# Changing a nanobody's interface with a bacterial DUF6883 protein

The target is a bacterial DUF6883 domain-containing protein, and the sequence used here may be just one domain of it. The site is rich in basic side chains and combines a helical surface with nearby strands.

Target sequence: MILPRSAEAVIDLTKLCDYCLNSEHPRGKHKARVFESSIGMTADHAEELSALILDGIRLGECYAGVEDMYGIRYFVDFTLHFREAAAEIRTAWIVRKSEGFPRLTTCYLK

The binder is a nanobody (VHH) of 117 residues, with three binding loops called CDR1, CDR2 and CDR3.

Starting sequence: QVQLVESGGGLVQSGDSLRLSCTASGRTLSINVMGWYRQAPGKRRELVADITNGGSISYADSVKGRFTISRDNTKDTVYLQMNSLKPEDTAVYYCNAYTFEFELDYWGKGTQVTVSS

Backbone model:
């Protein structure tokens, strides 16, 4: 399936630069280490990663996750290309009842 | 749910070697990071070494050159080879696994390593 309302998906850049790509974050450091070691991507590339994710989710395979009182969660996996490298990325999304559009919750290289 | 089973602890003399192992089991698709932490009495639990599923390794400064971490992804098993042991290495050693899918650390029950004189 395709991520519902993928054209309206939202990424908070601080989720990327302060968490997923932040090698000093107590919980995000492992994700950041894999981004750097696999494809050379660091916190300085947060805006580029955001653009790559927003493009990749248009065609990526979407899997429905868990529905709860706050909304529905989805995963979208695709091949991320950066410079001369490529890796499989998982992106996680929530569509909150109060919002209706997908909001990025996390991402990491598989 | 991930379950971790540790082995290899014991009582040894200064300068001896020990090899710890830890095997992960349960309903997991992927374990992204496995590693070892230790806790001595009255101290915080501290990272000793970890290794990603892709082979990226970190060591605490206090163990570099003496300890070697390795991982067998086909068995979901992490090893810690501890050479040139010192009394300061005396602690409970805990296996740790972290999965991005669950965003959660999983811990073993710990194994005692005691290095005398």
């Amino acid at each position: 399936m395709i991520l519902p309302r993928s054209a309206e998906a939202v990424i908070d850049l601080t989720k990327l630069c302060d968490y997923c790509l932040n090698s000093e974050h107590p919980r995000g450091k492992h994700k950041a280490r894999v981004f750097e070691s696999s494809i050379g991507m660091t916190a300085d590339h947060a805006e580029e990663l955001s653009a790559l994710i927003l493009d990749g989710i248009r065609l990526g395979e979407c899997y429905a996750g868990v529905e709860d009182m706050y909304g529905i969660r989805y995963f979208v996996d695709f091949t991320l290309h950066f410079r001369e490298a490529a890796a499989e990325i998982r992106t996680a999304w929530i569509v909150r009842k109060s919002e209706g559009f997908p909001r990025l919750t996390t991402c990491y290289l598989k | 749910q991930v379950q971790l089973v540790e082995s290899g602890g014991g009582l040894v003399q200064s300068g001896d070697s020990l090899r710890l192992s830890c095997t992960a089991s349960g309903r997991t698709l992927s374990i992204n990071v496995m590693g070892w932490y230790r806790q001595a009495p009255g101290k915080r639990r501290e990272l000793v070494a970890d290794i990603t599923n892709g082979g990226s390794i970190s060591y605490a400064d206090s163990v570099k050159g003496r300890f070697t971490i390795s991982r067998d992804n086909t068995k979901d098993t992490v090893y810690l080879q501890m050479n040139s042991l010192k009394p300061e290495d005396t602690a409970v050693y805990y296996c740790n696994a972290y999965t991005f899918e669950f965003e959660l650390d999983y811990w073993g029950k710990g194994t005692q390593v005691t290095v005398s004189s």

Numbering is sequential along each chain and follows no antibody scheme. Every structure and outcome here is computed, and none comes from a measurement.

In the starting model, the binder's Val33 (CDR1), Tyr98 and Phe100 (both CDR3) gather around target His30. Phe100 also lies against target Lys31, Val34 and Tyr108. From CDR2, Asp50 forms a salt bridge and Ser58 a hydrogen bond with target Arg33, while Glu103 in CDR3 pairs with target Lys31.

Each step changes the parent sequence, meaning the best binder design so far.

## Step 1: Positions 51, 56 and 98

As a result of changing isoleucine 51 to valine, serine 56 to methionine and tyrosine 98 to leucine, much predicted affinity is lost. In the parent, Ile51 and Ser56 only graze target Arg33, with Ser56 also near target Ser37, whereas Tyr98 rests on target His30. Losing that aromatic ring may matter most, but the variant cannot be placed reliably, so its contacts are unknown. The parent sequence stays.

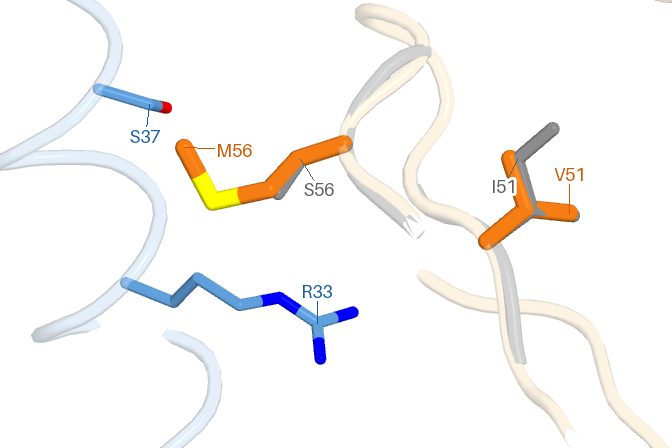
Serine 56 to methionine and isoleucine 51 to valine are laid onto the parent's pose near target Arg33 and Ser37, with old side chains gray, new ones orange and target residues blue. In every panel, a dashed line is a polar contact in that particular model; the discussion ignores those that don't recur across predictions.

## Step 2: Positions 50 and 100

The variant with aspartate 50 to valine and phenylalanine 100 to asparagine is predicted to engage the target far less strongly than the parent sequence. Valine has no charge to offer target Arg33, and asparagine cannot match the phenyl ring's cover of target His30, Lys31, Val34 and Tyr108. Either loss could explain why no dependable pose emerges, and both changes are dropped.

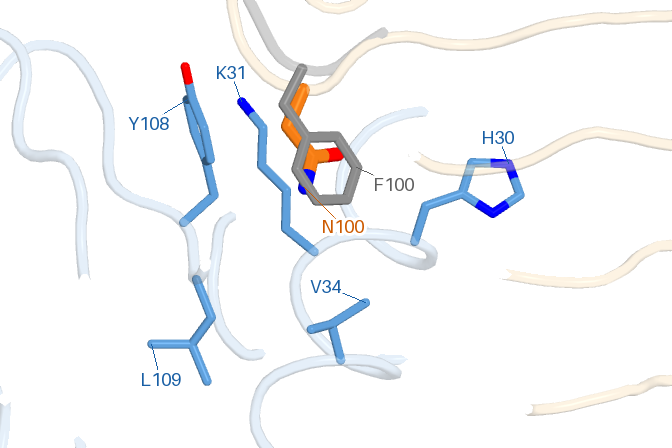
Phenylalanine 100 to asparagine is overlaid on the parent's pose beside target His30, Lys31, Val34 and Tyr108.

## Step 3: Positions 33 and 100

Next to the parent sequence, the variant with valine 33 to glutamine and phenylalanine 100 to aspartate is predicted to bind much worse. Two nonpolar neighbors of target His30 turn polar. The new arrangement is uncertain, but burying such groups means stripping away their water, a plausible cost. Neither change is kept.

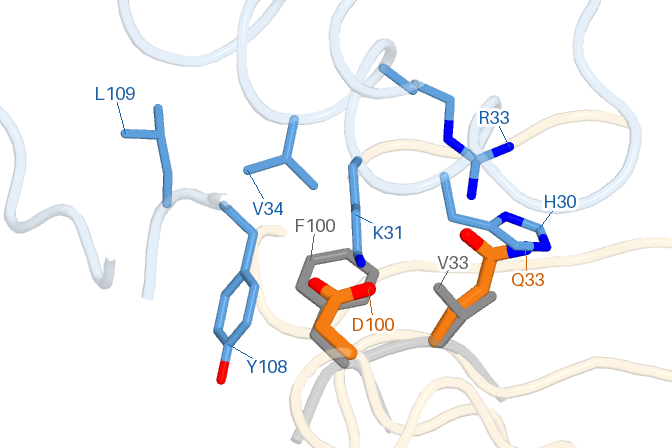
Phenylalanine 100 to aspartate and valine 33 to glutamine are laid onto the parent's pose around target His30, Lys31 and Val34.

## Step 4: Positions 58 and 100

With serine 58 to glutamine and phenylalanine 100 to tryptophan, the modelled binder appears to bind far less tightly. Glutamine may be too long to reproduce serine's hydrogen bond to target Arg33, while tryptophan enlarges the ring beside target His30 and Tyr108. Without a trustworthy pose or separate variants, neither change can be blamed alone. The parent sequence stands.

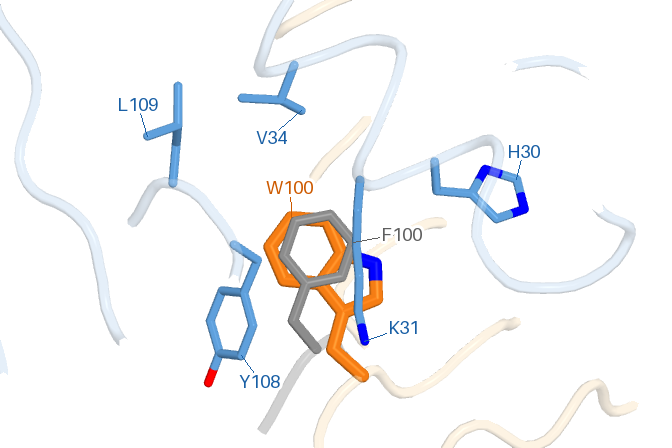
Phenylalanine 100 to tryptophan is shown with target His30, Lys31, Val34 and Tyr108.

## Step 5: Positions 51 and 98

Carrying isoleucine 51 to valine and tyrosine 98 to arginine, the computed complex appears much less stable than the parent's. Valine trims a marginal contact with target Arg33. Arginine replaces the ring on target His30 with a positive charge, which this basic surface may repel. No clear binding position emerges, and the variant is set aside.

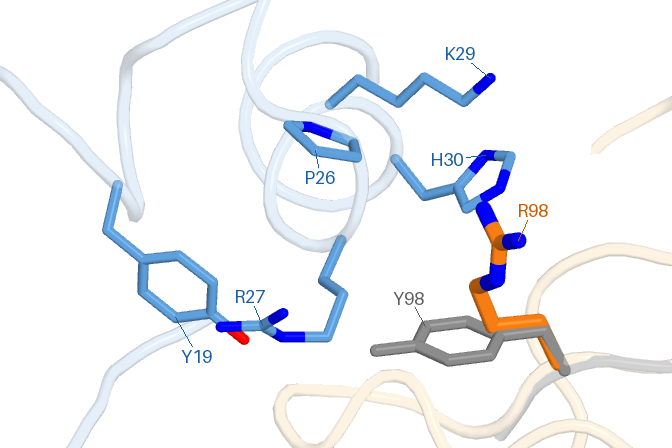
Tyrosine 98 to arginine is overlaid on the parent's pose near target Arg27, Lys29 and His30.

## Step 6: Positions 51 and 100

Changing isoleucine 51 to phenylalanine and phenylalanine 100 to histidine costs a great deal of predicted affinity. Histidine is aromatic, but smaller and more polar than the ring that lies on target His30 and Tyr108. Extra bulk at binder position 51 could also disturb CDR2. The pose is too uncertain to tell, and the parent sequence remains.

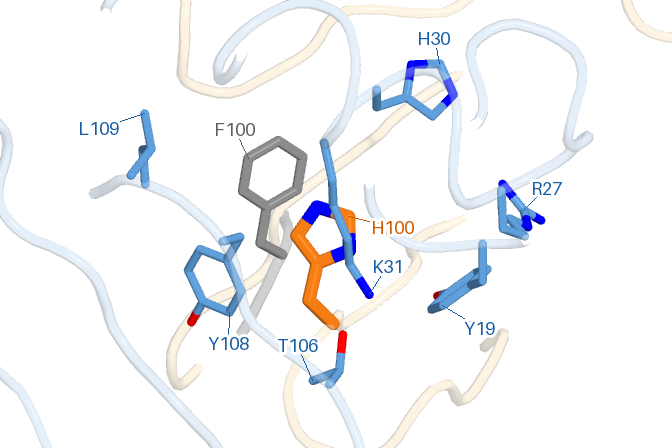
Phenylalanine 100 to histidine is shown with target His30, Lys31 and Tyr108.

## Step 7: Positions 50, 101 and 103

The variant with aspartate 50 to serine, glutamate 101 to tyrosine and glutamate 103 to serine is expected to engage the target far less strongly. It removes the acids paired with target Arg33 and Lys31, plus a third that brushes target Arg90 and Tyr108. Weaker charge attraction is a likely reason that it finds no convincing fit. It is discarded.

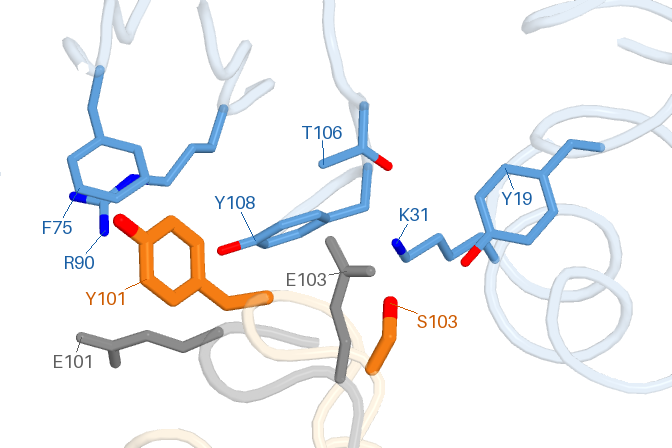
Glutamate 101 to tyrosine and glutamate 103 to serine are laid onto the parent's pose near target Lys31, Arg90 and Tyr108.

## Step 8: Positions 58 and 98

Compared with the parent sequence, the variant with serine 58 to arginine and tyrosine 98 to aspartate has much worse predicted binding. A hydrogen-bond partner of target Arg33 becomes a like charge, and target His30 loses an aromatic neighbor. Repulsion and lost packing may both contribute, though the geometry is unresolved. Neither change goes forward.

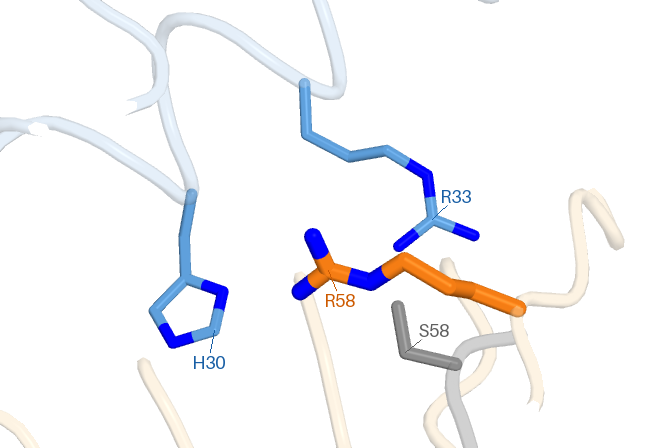
Serine 58 to arginine is shown beside target His30 and Arg33.

## Step 9: Positions 56 and 98

With serine 56 to lysine and tyrosine 98 to histidine, the binder is predicted to hold the target far less tightly. Lysine adds positive charge near target Arg33, and histidine offers target His30 a smaller, more polar ring than tyrosine does. These are only possible causes, since the model settles on no firm pose. The parent sequence is retained.

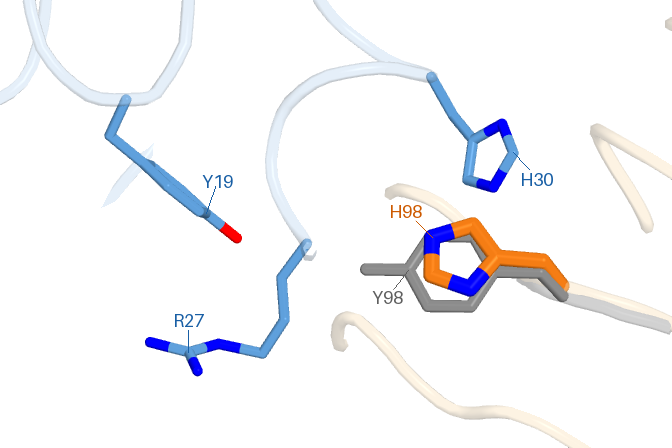
Tyrosine 98 to histidine is overlaid on the parent's pose near target Tyr19, Arg27 and His30.

## Step 10: Positions 56 and 103

Carrying serine 56 to arginine and glutamate 103 to aspartate, the modelled complex appears much less stable. Aspartate keeps the charge but is one carbon shorter, so it may fall short of target Lys31. The new arginine could also be repelled by target Arg33. The variant's placement is doubtful, and it is dropped.

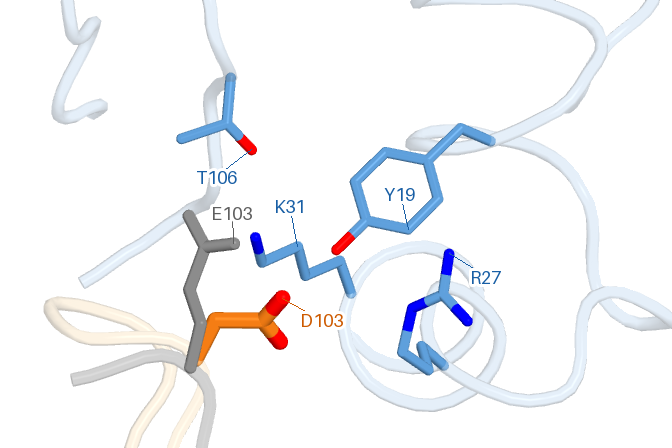
Glutamate 103 to aspartate is laid onto the parent's pose near target Tyr19, Lys31 and Thr106.

## Step 11: Positions 50 and 52

As a result of changing aspartate 50 to leucine and threonine 52 to leucine, predicted affinity falls sharply. Leucine cannot replace the salt bridge to target Arg33, and the parent's Thr52 only skims target Arg33 and Val34. Added hydrophobic bulk seems a poor trade for a charge pair, although no reliable structure confirms this. The parent sequence stays.

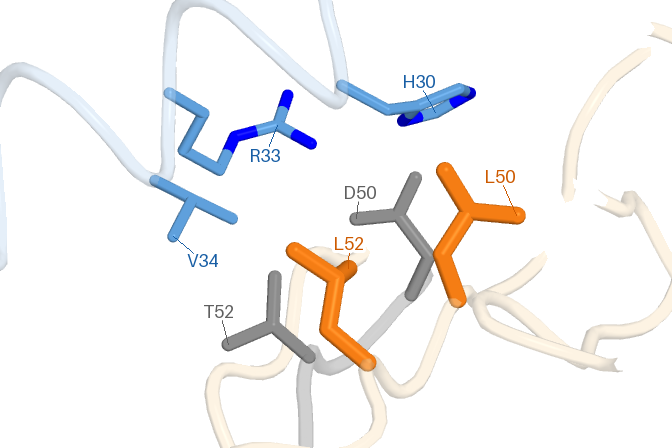
Threonine 52 to leucine and aspartate 50 to leucine are shown with target His30, Arg33 and Val34.

## Step 12: Positions 50, 56 and 103

The variant with aspartate 50 to glutamate, serine 56 to arginine and glutamate 103 to proline is computed to engage the target far less strongly. Near target Arg33, the acid lengthens and a positive charge arrives. Proline removes the partner of target Lys31 and may bend CDR3. Any of these could account for the ill-defined pose, and none is kept.

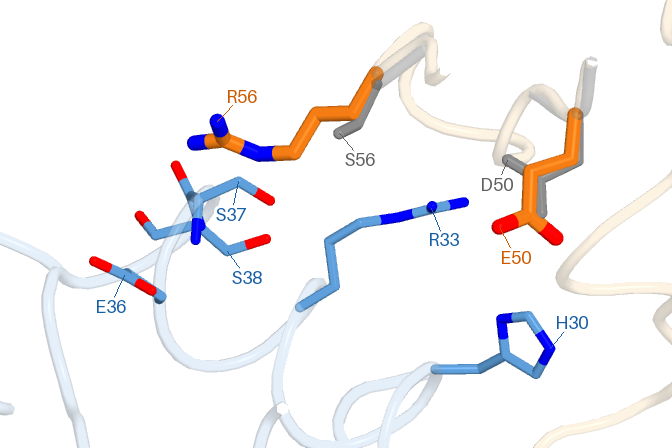
Aspartate 50 to glutamate and serine 56 to arginine are overlaid on the parent's pose near target His30, Arg33 and Ser37.

## Step 13: Positions 33 and 56

Next to the parent sequence, the variant with valine 33 to alanine and serine 56 to aspartate is predicted to bind much worse. Alanine offers target His30 less packing surface. An acid near target Arg33 looks attractive on charge alone, yet the combination yields no credible pose. The parent sequence is unchanged.

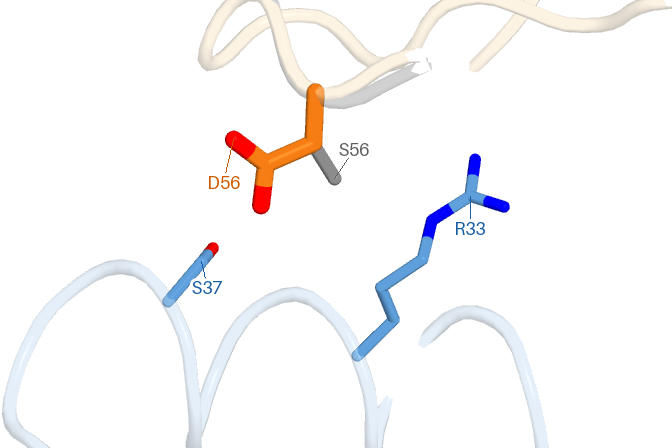
Serine 56 to aspartate is laid onto the parent's pose beside target Arg33 and Ser37.

## Step 14: Positions 29 and 54

With leucine 29 to serine and glycine 54 to aspartate, the modelled binder appears to bind more tightly. Position 29 in CDR1 makes no consistent target contact before or after. In CDR2, Gly54 has none either, but Asp54 hydrogen-bonds to target Ser37 and Ser38, including the latter's backbone. Binder Thr52 now packs against target Arg33, and a backbone hydrogen bond links binder Ser56 to that arginine.

A carboxylate readily accepts hydrogen bonds from hydroxyls and backbone amides, so Asp54 is the more visible explanation, though Ser29 could act indirectly. Both changes enter the parent sequence.

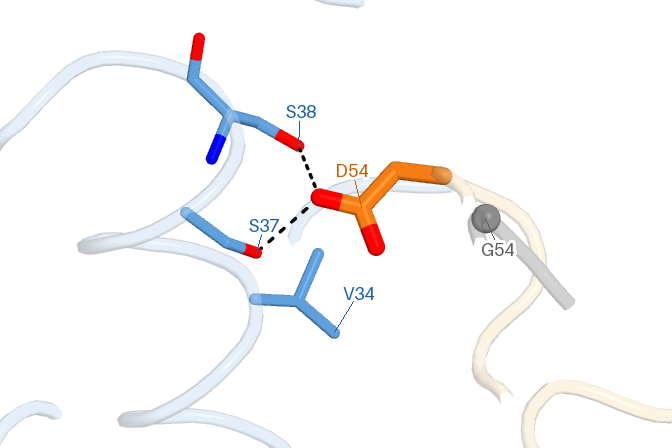
Glycine 54 to aspartate is shown with target Val34, Ser37 and Ser38.

## Step 15: Positions 52, 98 and 100

Carrying threonine 52 to histidine, tyrosine 98 to phenylalanine and phenylalanine 100 to tryptophan, the computed complex appears far more stable than the parent's. The binder shifts on the target. Position 52 trades target Arg33 and Val34 for His30, while position 98 moves from target His30 to Arg27. Binder Trp100 covers target His30, Lys31 and Tyr108, but no longer Val34.

The binder's acids switch partners too. Asp50 leaves target Arg33 for a salt bridge with Lys29 and a hydrogen bond to His30, and Asp54 leaves the two target serines to pair with Arg33.

Flat rings pack well against histidine and arginine, which may favor this arrangement, but the credit belongs to the three changes together. Tryptophan 100 also appears in step 4, so its value may depend on its neighbors. All three join the parent sequence.

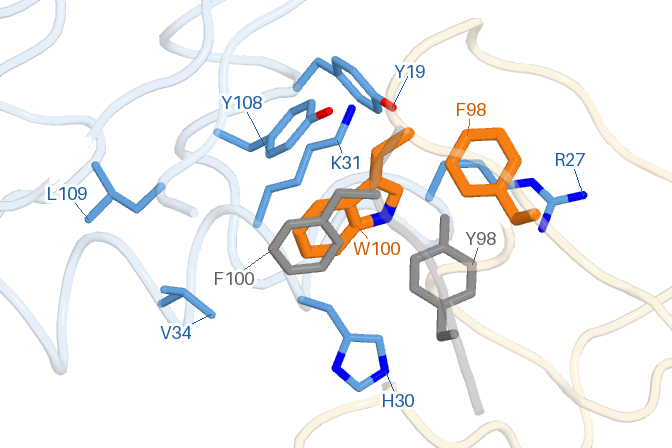
Phenylalanine 100 to tryptophan and tyrosine 98 to phenylalanine are shown with target Arg27, His30, Lys31 and Tyr108.

## Step 16: Positions 56, 100 and 103

Changing serine 56 to aspartate, tryptophan 100 to threonine and glutamate 103 to threonine causes a large loss of predicted affinity. In the parent, Ser56 hydrogen-bonds to target Arg33, and Glu103 pairs with target Lys31 while hydrogen-bonding to target Tyr19 and Thr106. Threonine has neither glutamate's charge and reach nor tryptophan's broad face, which may be why the pose becomes uncertain. The changes are dropped.

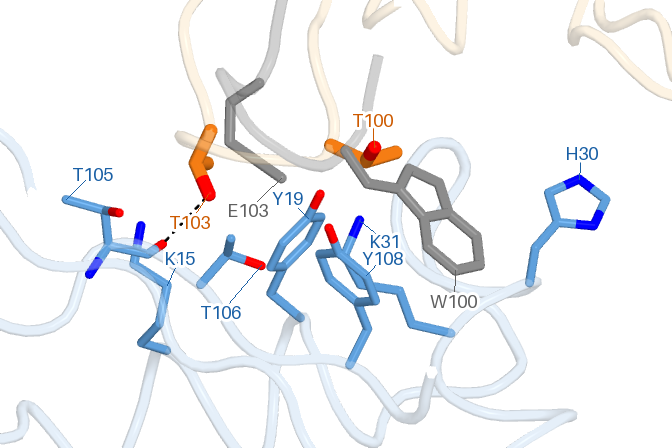
Glutamate 103 to threonine and tryptophan 100 to threonine are shown with target Tyr19, His30, Lys31, Thr106 and Tyr108.

## Step 17: Positions 52, 54 and 98

The variant with histidine 52 to tyrosine, aspartate 54 to glutamate and phenylalanine 98 to methionine is predicted to engage the target much less strongly. The parent's residues meet target His30, Arg33 and Arg27, respectively. Each replacement keeps some of the chemistry but alters size or shape, suggesting that exact fit matters, though the new contacts cannot be established. The parent sequence stands.

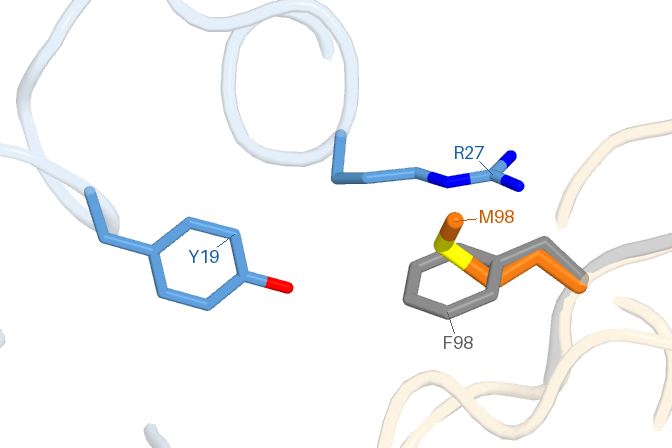
Phenylalanine 98 to methionine is overlaid on the parent's pose near target Tyr19 and Arg27.

## Step 18: Positions 56 and 105

Next to the parent sequence, the variant with serine 56 to glycine and aspartate 105 to glutamine is predicted to bind better. Gly56 gives up the hydrogen bond and packing with target Arg33, keeping only a light touch there and at target His30. In CDR3, Gln105 lies against target Arg27 in place of aspartate's salt bridge. These contacts do not explain the gain. Both changes are carried forward.

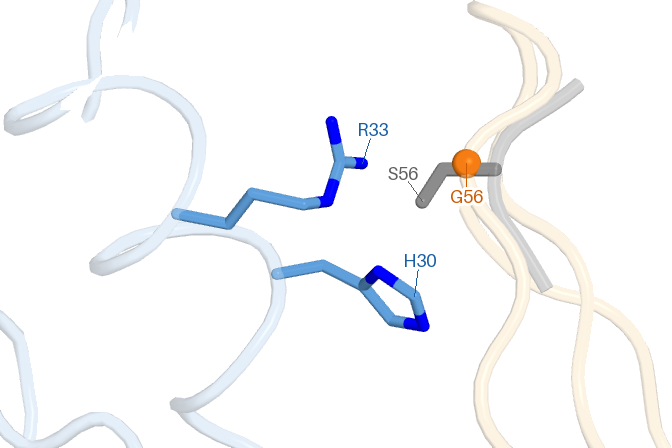
Serine 56 to glycine is shown beside target His30 and Arg33.

## Step 19: Positions 56 and 100

With glycine 56 to aspartate and tryptophan 100 to leucine, the modelled binder appears to bind far less tightly. Leucine is hydrophobic but lacks the flat ring that spans target His30, Lys31 and Tyr108. Aspartate adds bulk and charge near target Arg33, as in steps 13 and 16, but is never tested alone. No secure pose results, and the parent sequence stays.

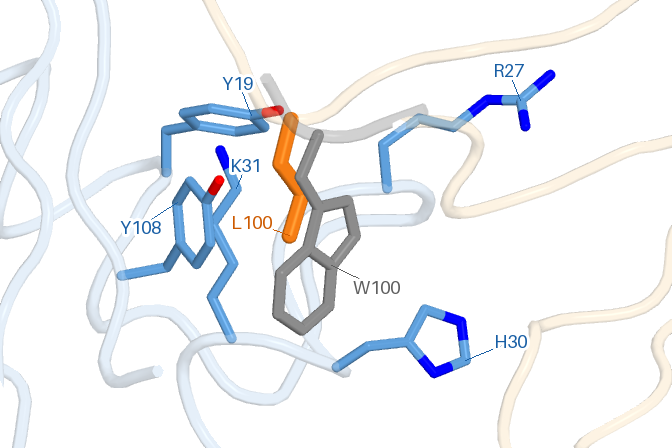
Tryptophan 100 to leucine is shown with target His30, Lys31 and Tyr108.

## The resulting design

The best design comes from step 18 and combines the changes of steps 14, 15 and 18. Its predicted binding is far better than the starting design's, and its interface is modelled with confidence.

Final sequence: QVQLVESGGGLVQSGDSLRLSCTASGRTSSINVMGWYRQAPGKRRELVADIHNDGGISYADSVKGRFTISRDNTKDTVYLQMNSLKPEDTAVYYCNAFTWEFELQYWGKGTQVTVSS

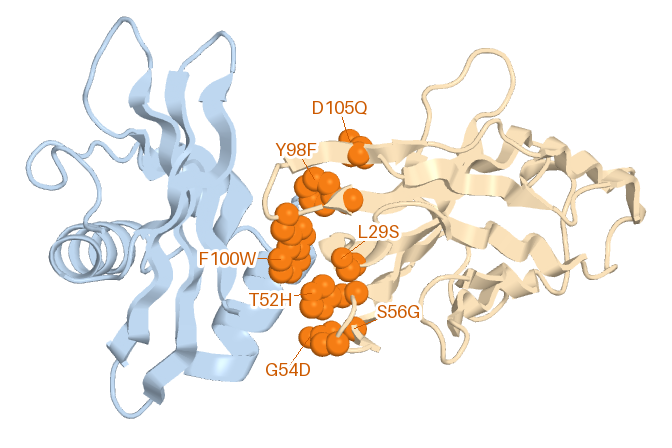
The final complex shows the target in pale blue, the binder in pale orange and the side chains that differ from the start as orange spheres.

## What this target wants from a binder

The predictions favor a largely aromatic center. Binder Val33, His52 and Trp100 surround target His30, with Trp100 extending to target Lys31 and Tyr108. Binder Phe98 and Gln105 lie against target Arg27, and binder Phe102 against target Phe75.

Around this center, they favor acids placed to reach particular target residues: binder Asp50 for Lys29, Asp54 for Arg33, Glu101 for Arg90 and Glu103 for Lys31. Not every salt bridge is needed, as neutral glutamine at binder position 105 shows. Small residues seem to suit binder positions 56 and 58.

The predictions argue against small or non-aromatic side chains at binder positions 98 and 100, removing or resizing the acids at 50 and 103, and adding bulk or charge at 56 and 58. Because every variant combines several changes, these preferences are inferences, and each is best checked again whenever the pose shifts.